# Mutating a nanobody against a Clostridium MazG protein

The starting design is a 118-residue nanobody, and it sits against a helix near the N-terminus of its target, the NTP pyrophosphohydrolase MazG putative catalytic core domain-containing protein from Clostridium. Every structure and outcome here is a computed prediction, untested at the bench.

Target sequence: MLNKEQIKQCKWIIECNGIKLQKFVAVEELAELQQAISKYQREPTIFNIDSIAKEMADVYIILEELKLIYSICNAEIETEIAYKIKRELKRIEDKNSSDTKGE

Starting nanobody: QVKLEESGGGLVQAGGSLRLSCAASGSISRFSLVGWFRQAPGKEREFVADILGKHGLTYYADSVKGRFTIYRDNYKNTVYLQMNSLKPEDTAVYYCNADRFPSNTDYWGQGTQVTVSS

Computed backbone of the complex, before any changes:
Amino acid sequence: MLNKEQIKQCKWIIECNGIKLQKFVAVEELAELQQAISKYQREPTIFNIDSIAKEMADVYIILEELKLIYSICNAEIETEIAYKIKRELKRIEDKNSSDTKGE
Amino acid sequence: QVKLEESGGGLVQAGGSLRLSCAASGSISRFSLVGWFRQAPGKEREFVADILGKHGLTYYADSVKGRFTIYRDNYKNTVYLQMNSLKPEDTAVYYCNADRFPSNTDYWGQGTQVTVSS
């Protein structure tokens, strides 16, 4: 998602603000996305869907910062994503097969 | 004016090791990032590794992670790149780079040649 220049800018943000503060900011941004999703469920307006998109952008940024802070490489995350998606699709397939037989 | 001087390049057999040094004329901790880029003939300059000036966190290109180690010695105002398990594709001119945010000023060394033979 983030390009090479944006990743460098994330390093600058960490250097300027410090690791401890940016870990705290990451927790805050996750909560703000949760809040935006909840508000859209109560009031499904175009303004509130825009708020979700804005909070998603903040979450993409803090996920990059967390990778930098904890030295997590993209390959580790990509491997886990592939496994988790495959596992969920199989769970859905198994459930649909059971439902079909049970009519 | 900040000056960066690289040293430690040379010719080495595949599987061998080299340690590059980047000495700064001023305090290393005043930079936001200090690190290494490399450029092979006919290719664009590419990121290798860097280290935060204040916090000391390190970052590596995927192609070198696990083989290269960047570290600094603030007493000597020097950043080092320990290169292990060298491969022919690591052959390049290696450049030290330091930058400062928010001034967004980049400083570059002259480069040091690393050649890895088969």

Numbering runs sequentially along each chain, with no antibody scheme. In CDR1, Leu33 rests against target Lys8, Lys11 and Trp12. In CDR2, Asp50 forms a salt bridge with target Lys11, while Leu52, Lys54 and His55 gather around target Glu15. The same loop's Leu57 reaches target Ile19, and its Tyr59 meets target Lys11 and Leu68. In CDR3, Asp99 pairs with target Lys8 and hydrogen-bonds to target Trp12, which Phe101 also covers.

Each step mutates the parent sequence, meaning the best nanobody so far, and is compared with it.

## p.Ser32Arg

What does a long, positive side chain do in CDR1? With p.Ser32Arg, the design comes out behind in the prediction. Ser32 only grazes target Trp12 and Glu15. Arginine could in principle pair with that glutamate, but the variant has no reliable placement on the target, so contacts cannot explain the loss.

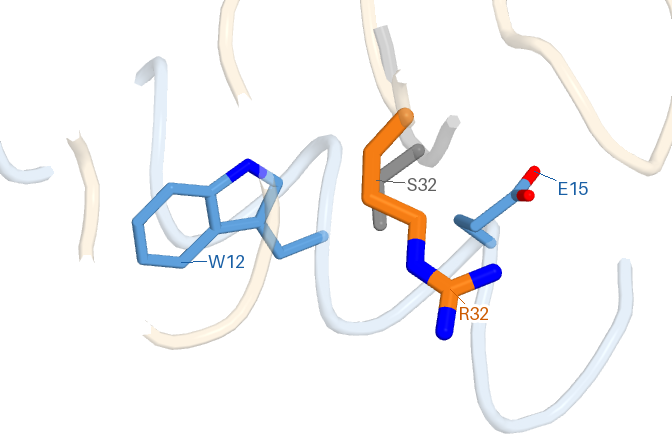
The p.Ser32Arg site beside target Trp12 and Glu15, with the old side chain gray, the new one orange and target residues blue. In every panel, a dashed line is a polar contact in that particular model; the text follows the consensus of the predictions, so the two can differ.

## p.Ser32Arg and p.Phe101Gln

What if p.Ser32Arg is joined by p.Phe101Gln in CDR3? The pair comes out behind, again without a dependable pose. Glutamine replaces a ring that lies against target Trp12 and Cys16, which may cost nonpolar contact, though the arginine loses even without it.

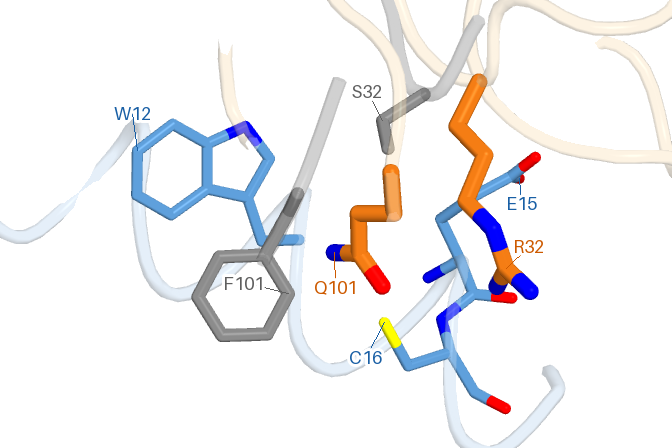
p.Phe101Gln and p.Ser32Arg, laid onto the parent's pose near target Trp12, Glu15 and Cys16.

## p.Asp50Tyr and p.Leu52Gln

How does CDR2 respond to p.Asp50Tyr with p.Leu52Gln? The prediction puts this variant behind, and its position is uncertain. Tyrosine cannot make Asp50's salt bridge to target Lys11, and glutamine puts a polar group where Leu52 touches target Lys11 and Glu15. Either could be responsible.

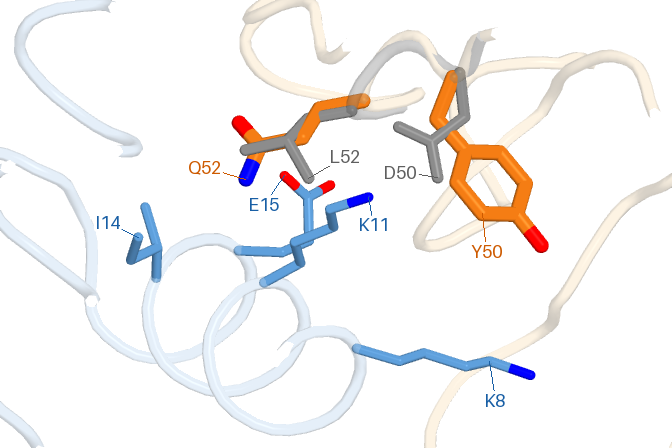
p.Leu52Gln and p.Asp50Tyr, laid onto the parent's pose near target Lys8, Lys11, Ile14 and Glu15.

## p.Ser32Asn and p.Asp50Ser

Where do two neutral, polar replacements, p.Ser32Asn and p.Asp50Ser, leave the design? It comes out behind, with no trustworthy pose. Position 32 has little contact to lose, whereas position 50 again gives up the charge facing target Lys11. That makes the aspartate a suspect, although this step does not isolate it.

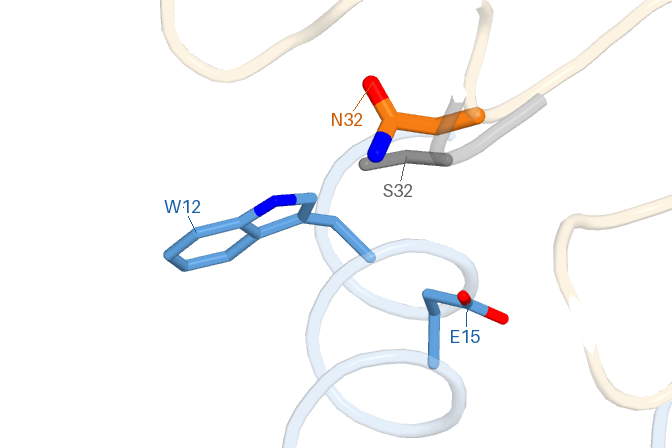
p.Ser32Asn beside target Trp12 and Glu15.

## p.Lys54His

What happens with p.Lys54His alone in CDR2? It comes out behind in the prediction. Lys54 leans on target Glu15 and hydrogen-bonds to it through its own backbone. Histidine keeps that backbone but is shorter and mostly uncharged, so it may suit an acidic neighbour less well. The variant's pose is too uncertain to check this.

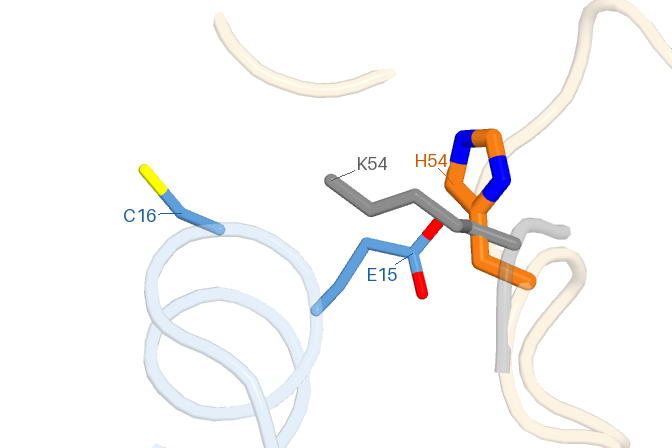
p.Lys54His near target Glu15 and Cys16.

## p.Leu33Pro, p.Asp50Glu, p.Leu52Glu and p.His55Asn

What comes of combining p.Leu33Pro, p.Asp50Glu, p.Leu52Glu and p.His55Asn? Together they come out behind and find no convincing placement. Proline constrains the CDR1 backbone, Glu50 lengthens the partner of target Lys11, Glu52 brings negative charge near target Glu15, and Asn55 removes a ring lying along target Glu15, Gly18 and Ile19. Their effects cannot be separated.

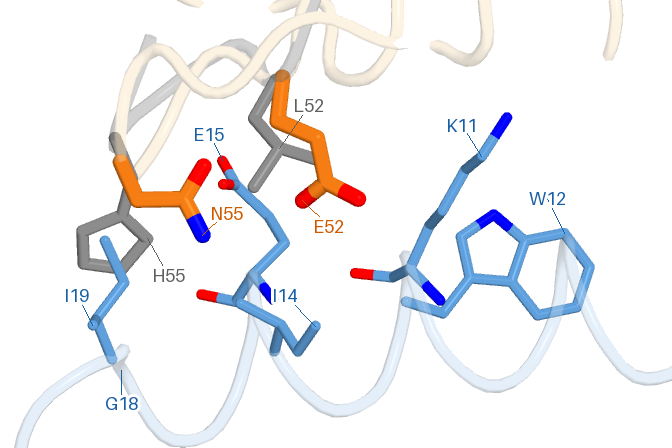
p.His55Asn and p.Leu52Glu, laid onto the parent's pose near target Lys11, Ile14, Glu15, Gly18 and Ile19.

## p.His55Thr

And what of p.His55Thr by itself? It comes out about level, so the parent sequence stays. His55 hydrogen-bonds to the backbone of target Glu15; threonine bonds to that residue through both its backbone and its side chain, and still touches target Ile19. Binder Leu57 and Asp62 gain contact with target Ile69 and Cys73 respectively, while binder Leu33 and Asp99 no longer nestle against target Trp12. The gains and losses seem to cancel.

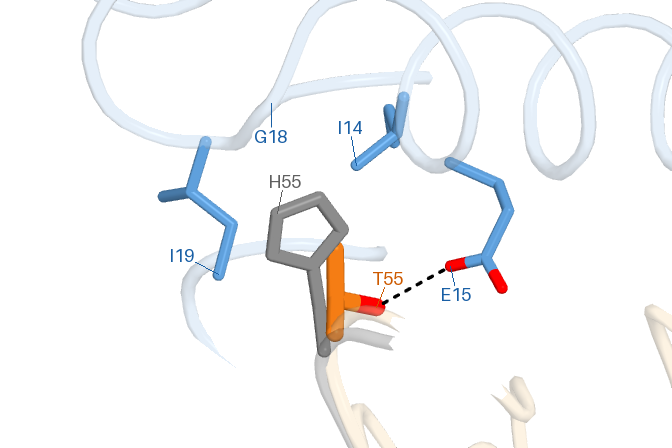
p.His55Thr among target Ile14, Glu15, Gly18 and Ile19.

## p.Phe101Val

How does a smaller hydrophobic residue fare in CDR3, as in p.Phe101Val? This mutation comes out behind. Valine may be too short to cover target Trp12 and Cys16 as the ring does in this parent, but no reliable pose is available to show it.

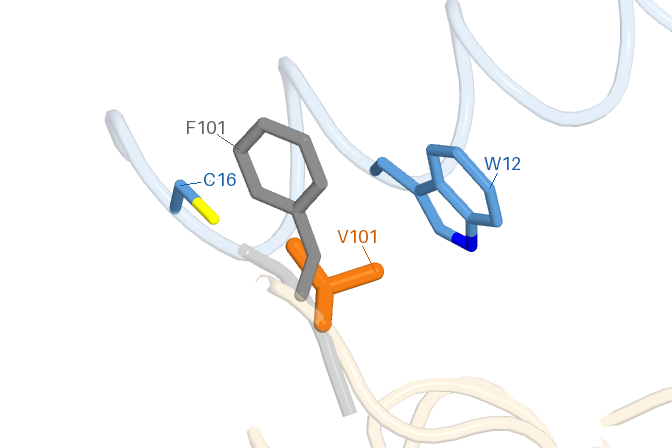
p.Phe101Val beside target Trp12 and Cys16.

## p.Tyr59Ser, p.Asp99Asn, p.Phe101Ile and p.Asp106Val

What follows from p.Tyr59Ser in CDR2 plus p.Asp99Asn, p.Phe101Ile and p.Asp106Val in CDR3? The set comes out behind, its placement unresolved. It removes the rings facing target Leu68 and Trp12, the charge paired with target Lys8, and another acid at that lysine's fringe. No single mutation can be blamed.

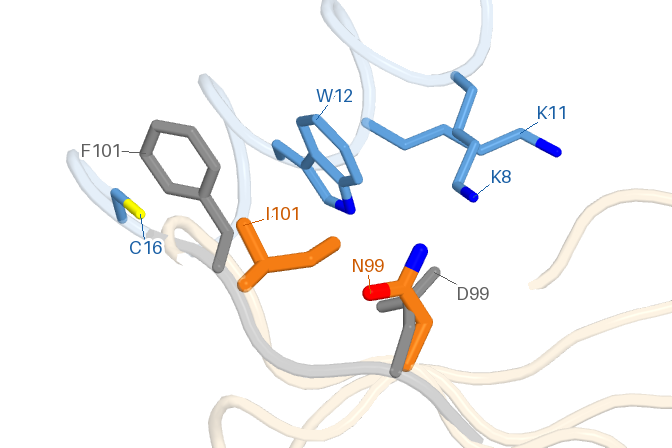
p.Phe101Ile and p.Asp99Asn, laid onto the parent's pose near target Lys8, Lys11, Trp12 and Cys16.

## p.Gly53Ile

What does p.Gly53Ile do by adding a side chain within CDR2? The design comes out roughly even, and the mutation is not kept. Gly53 only brushes target Glu15, whereas Ile53 hydrogen-bonds to it through the binder's backbone, and binder Leu57 gains target Ile69. There seems to be room here, though the new contacts bring no clear benefit.

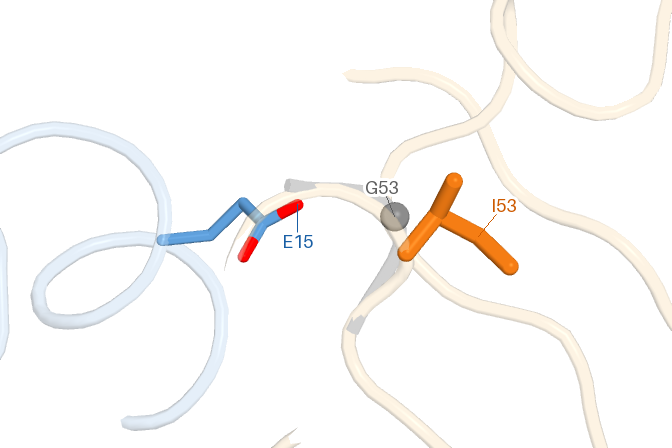
p.Gly53Ile beside target Glu15.

## p.Ser32Arg, p.Leu33Ile, p.His55Ala and p.Phe101Gln

What happens when p.Ser32Arg and p.Phe101Gln return alongside p.Leu33Ile and p.His55Ala? This combination comes out ahead in the prediction and becomes the parent sequence.

Arg32 now lies against target Trp12 and Glu15, making a salt bridge to the glutamate and a hydrogen bond to its backbone. Ile33 keeps target Lys11 and Trp12 but lets go of Lys8. Ala55 stays against target Ile19 and offers its own backbone to target Glu15. Gln101 hardly reaches target Trp12, but binder Pro102 now rests there, and binder Tyr59 gains a bond to the backbone of target Leu68.

Since the arginine and glutamine lose as a pair, the mutations at 33, 55 or both appear to change how they fit.

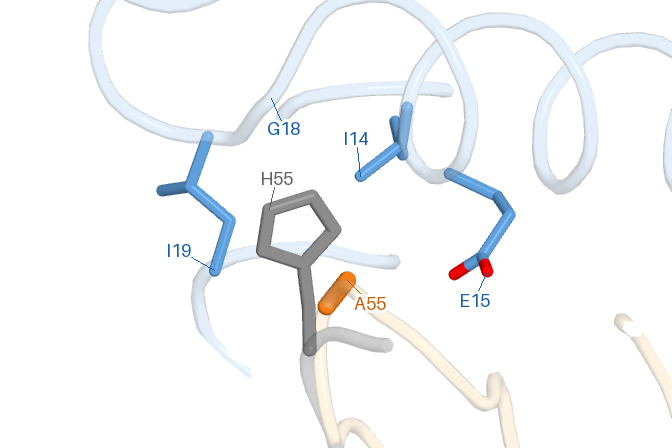
p.His55Ala among target Ile14, Glu15, Gly18 and Ile19.

## p.Gly53His and p.Asp99Ser

How does this parent take p.Gly53His with p.Asp99Ser? The pair comes out ahead, and both are carried forward. His53 adds a backbone hydrogen bond to target Glu15, and binder Lys54 regains contact with that residue. Ser99 stays against target Trp12 but gives up the salt bridge to target Lys8, which is evidently dispensable here. Ile53 makes the same backbone bond without a gain, so that bond alone may not explain the result.

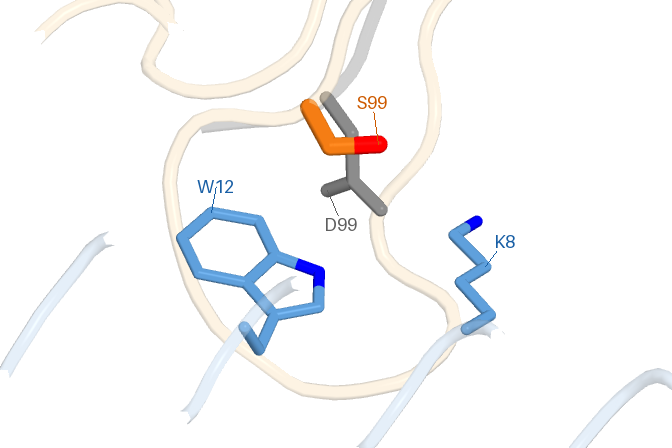
p.Asp99Ser near target Lys8 and Trp12.

## p.Tyr59Ile

What is the effect of trading a CDR2 ring for a branched side chain with p.Tyr59Ile? Ahead in the prediction, this variant becomes the parent sequence. Isoleucine keeps contact with target Lys11 and Leu68 but lacks tyrosine's hydrogen bond to the Leu68 backbone.

Binder Leu52 and Ala55 now reach target Ile14, and binder Ile33 reaches target Glu15. Meanwhile Arg32 loses its bond to the target backbone, and Ala55 leaves target Ile19. A more compact hydrophobic residue may let CDR2 settle more snugly against the helix.

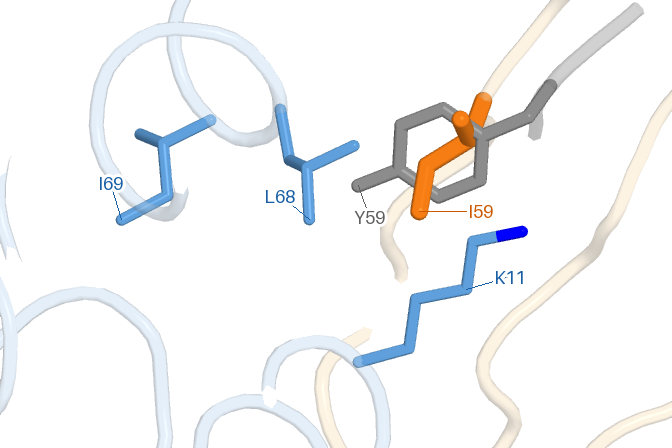
p.Tyr59Ile beside target Lys11, Leu68 and Ile69.

## p.Leu52Gly

What if p.Leu52Gly removes a CDR2 side chain altogether? The design comes out far behind. Leu52 spans target Lys11, Ile14 and Glu15, while glycine only skims Glu15. Although binder Ala55 gains contact with that glutamate, it loses target Ile14, Ile33 loses target Lys11, and Arg32 no longer lies snugly on target Glu15. The leucine probably fills a central space and steadies its neighbours.

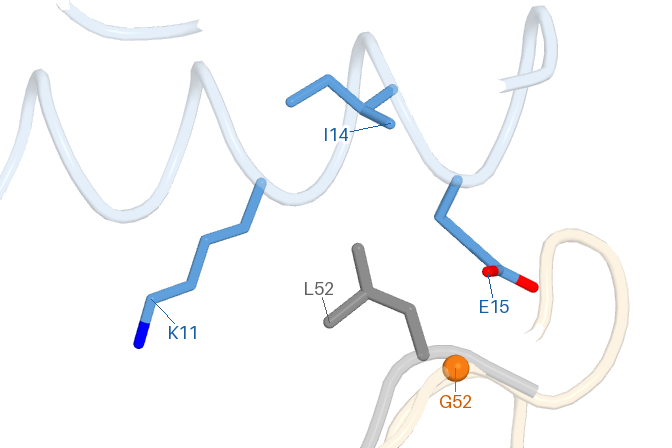
p.Leu52Gly facing target Lys11, Ile14 and Glu15.

## p.Arg32Ser, p.Ile33Thr, p.Ala55Asn and p.Ser99Asp

How do two reversions, p.Arg32Ser and p.Ser99Asp, fare with p.Ile33Thr and p.Ala55Asn? The prediction leaves them far behind. Ser32 keeps target Trp12 but loses the salt bridge to Glu15, and Thr33 holds only target Lys11. Asp99 leaves target Trp12 without restoring its salt bridge to Lys8.

There are gains: Asn55 bonds to the backbone of target Ile14 and touches Ile19, binder Gln101 meets target Trp12, and binder Asn104 bonds to target Glu5. These apparently cannot offset the thinner contact around target Trp12 and Glu15.

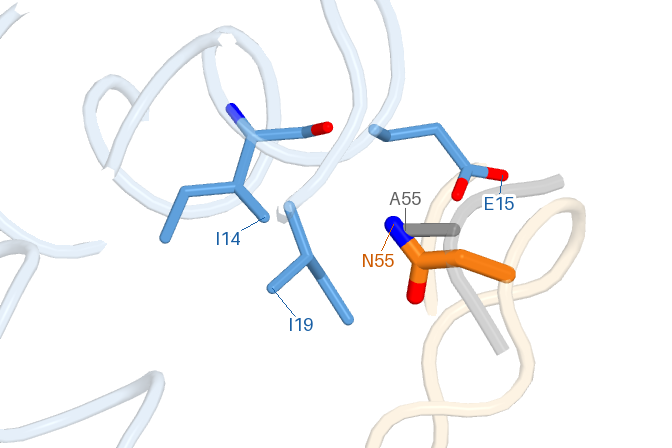
p.Ala55Asn among target Ile14, Glu15 and Ile19.

## p.Asn104Gly

What does p.Asn104Gly change in CDR3? The variant comes out about level and is not retained. Neither residue holds a lasting contact with the target, which probably explains the indifference.

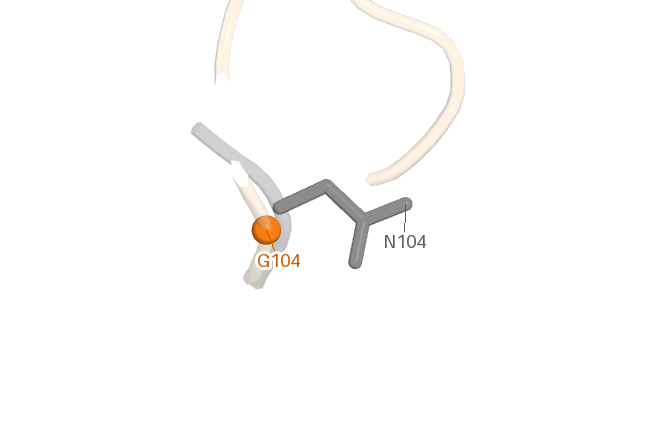
p.Asn104Gly, with no target residue close enough to draw.

## p.Leu52Trp, p.Leu57Arg, p.Arg100Ile and p.Pro102Arg

Where do p.Leu52Trp, p.Leu57Arg, p.Arg100Ile and p.Pro102Arg take the design? It comes out far behind, with no credible pose. Tryptophan may crowd Leu52's space, and arginines replace Leu57 against target Ile19 and Ile69 and Pro102 against target Trp12. Arg100 has only a glancing contact with that tryptophan to lose. The individual costs remain unknown.

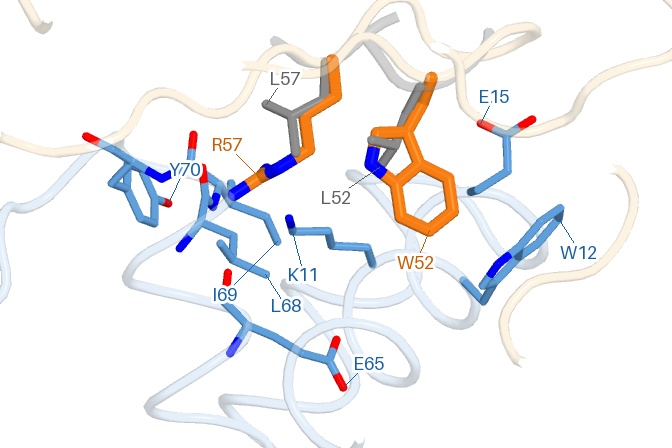
p.Leu57Arg and p.Leu52Trp, laid onto the parent's pose near target Lys11, Glu15, Glu65, Leu68, Ile69 and Tyr70.

## The resulting nanobody

The best design carries p.Ser32Arg, p.Leu33Ile, p.Gly53His, p.His55Ala, p.Tyr59Ile, p.Asp99Ser and p.Phe101Gln. It comes out far ahead of the start in the prediction, with moderate confidence in its modelled interface.

Final nanobody: QVKLEESGGGLVQAGGSLRLSCAASGSISRFRIVGWFRQAPGKEREFVADILHKAGLTIYADSVKGRFTIYRDNYKNTVYLQMNSLKPEDTAVYYCNASRQPSNTDYWGQGTQVTVSS

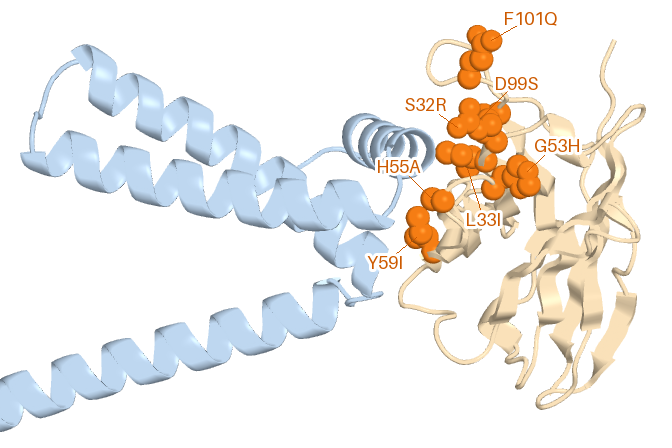
The whole final complex, with the target pale blue, the binder pale orange and side chains that differ from the start as orange spheres.

## What this target wants

The predictions favor a binder centred on target Lys11, Trp12, Ile14 and Glu15. They favor medium-sized hydrophobic side chains at binder positions 33, 52, 57 and 59, covering that helix and nearby target Ile19, Leu68 and Ile69. The clearest evidence from single mutations is for Leu52 and Ile59.

Around this core, the favored design places Asp50 against target Lys11, Asp106 against target Lys8 and Arg32 against target Glu15. That glutamate also takes hydrogen bonds from the backbone of binder His53, Lys54 and Ala55. Compact Ser99 and Pro102 rest on target Trp12. At the edge, framework Asp62 and Lys65 flank target Cys73 and bond to the nearby backbone, though neither is tested by mutation.

The predictions argue against emptying position 52 or putting histidine at 54. Less firmly, because these changes come in groups, they discourage replacing Asp50, putting bulky or polar residues at 52, or introducing charge at 57. Arg32 and Gln101 appear only to succeed with suitable neighbours, so the predictions favor keeping them together with Ile33 and Ala55.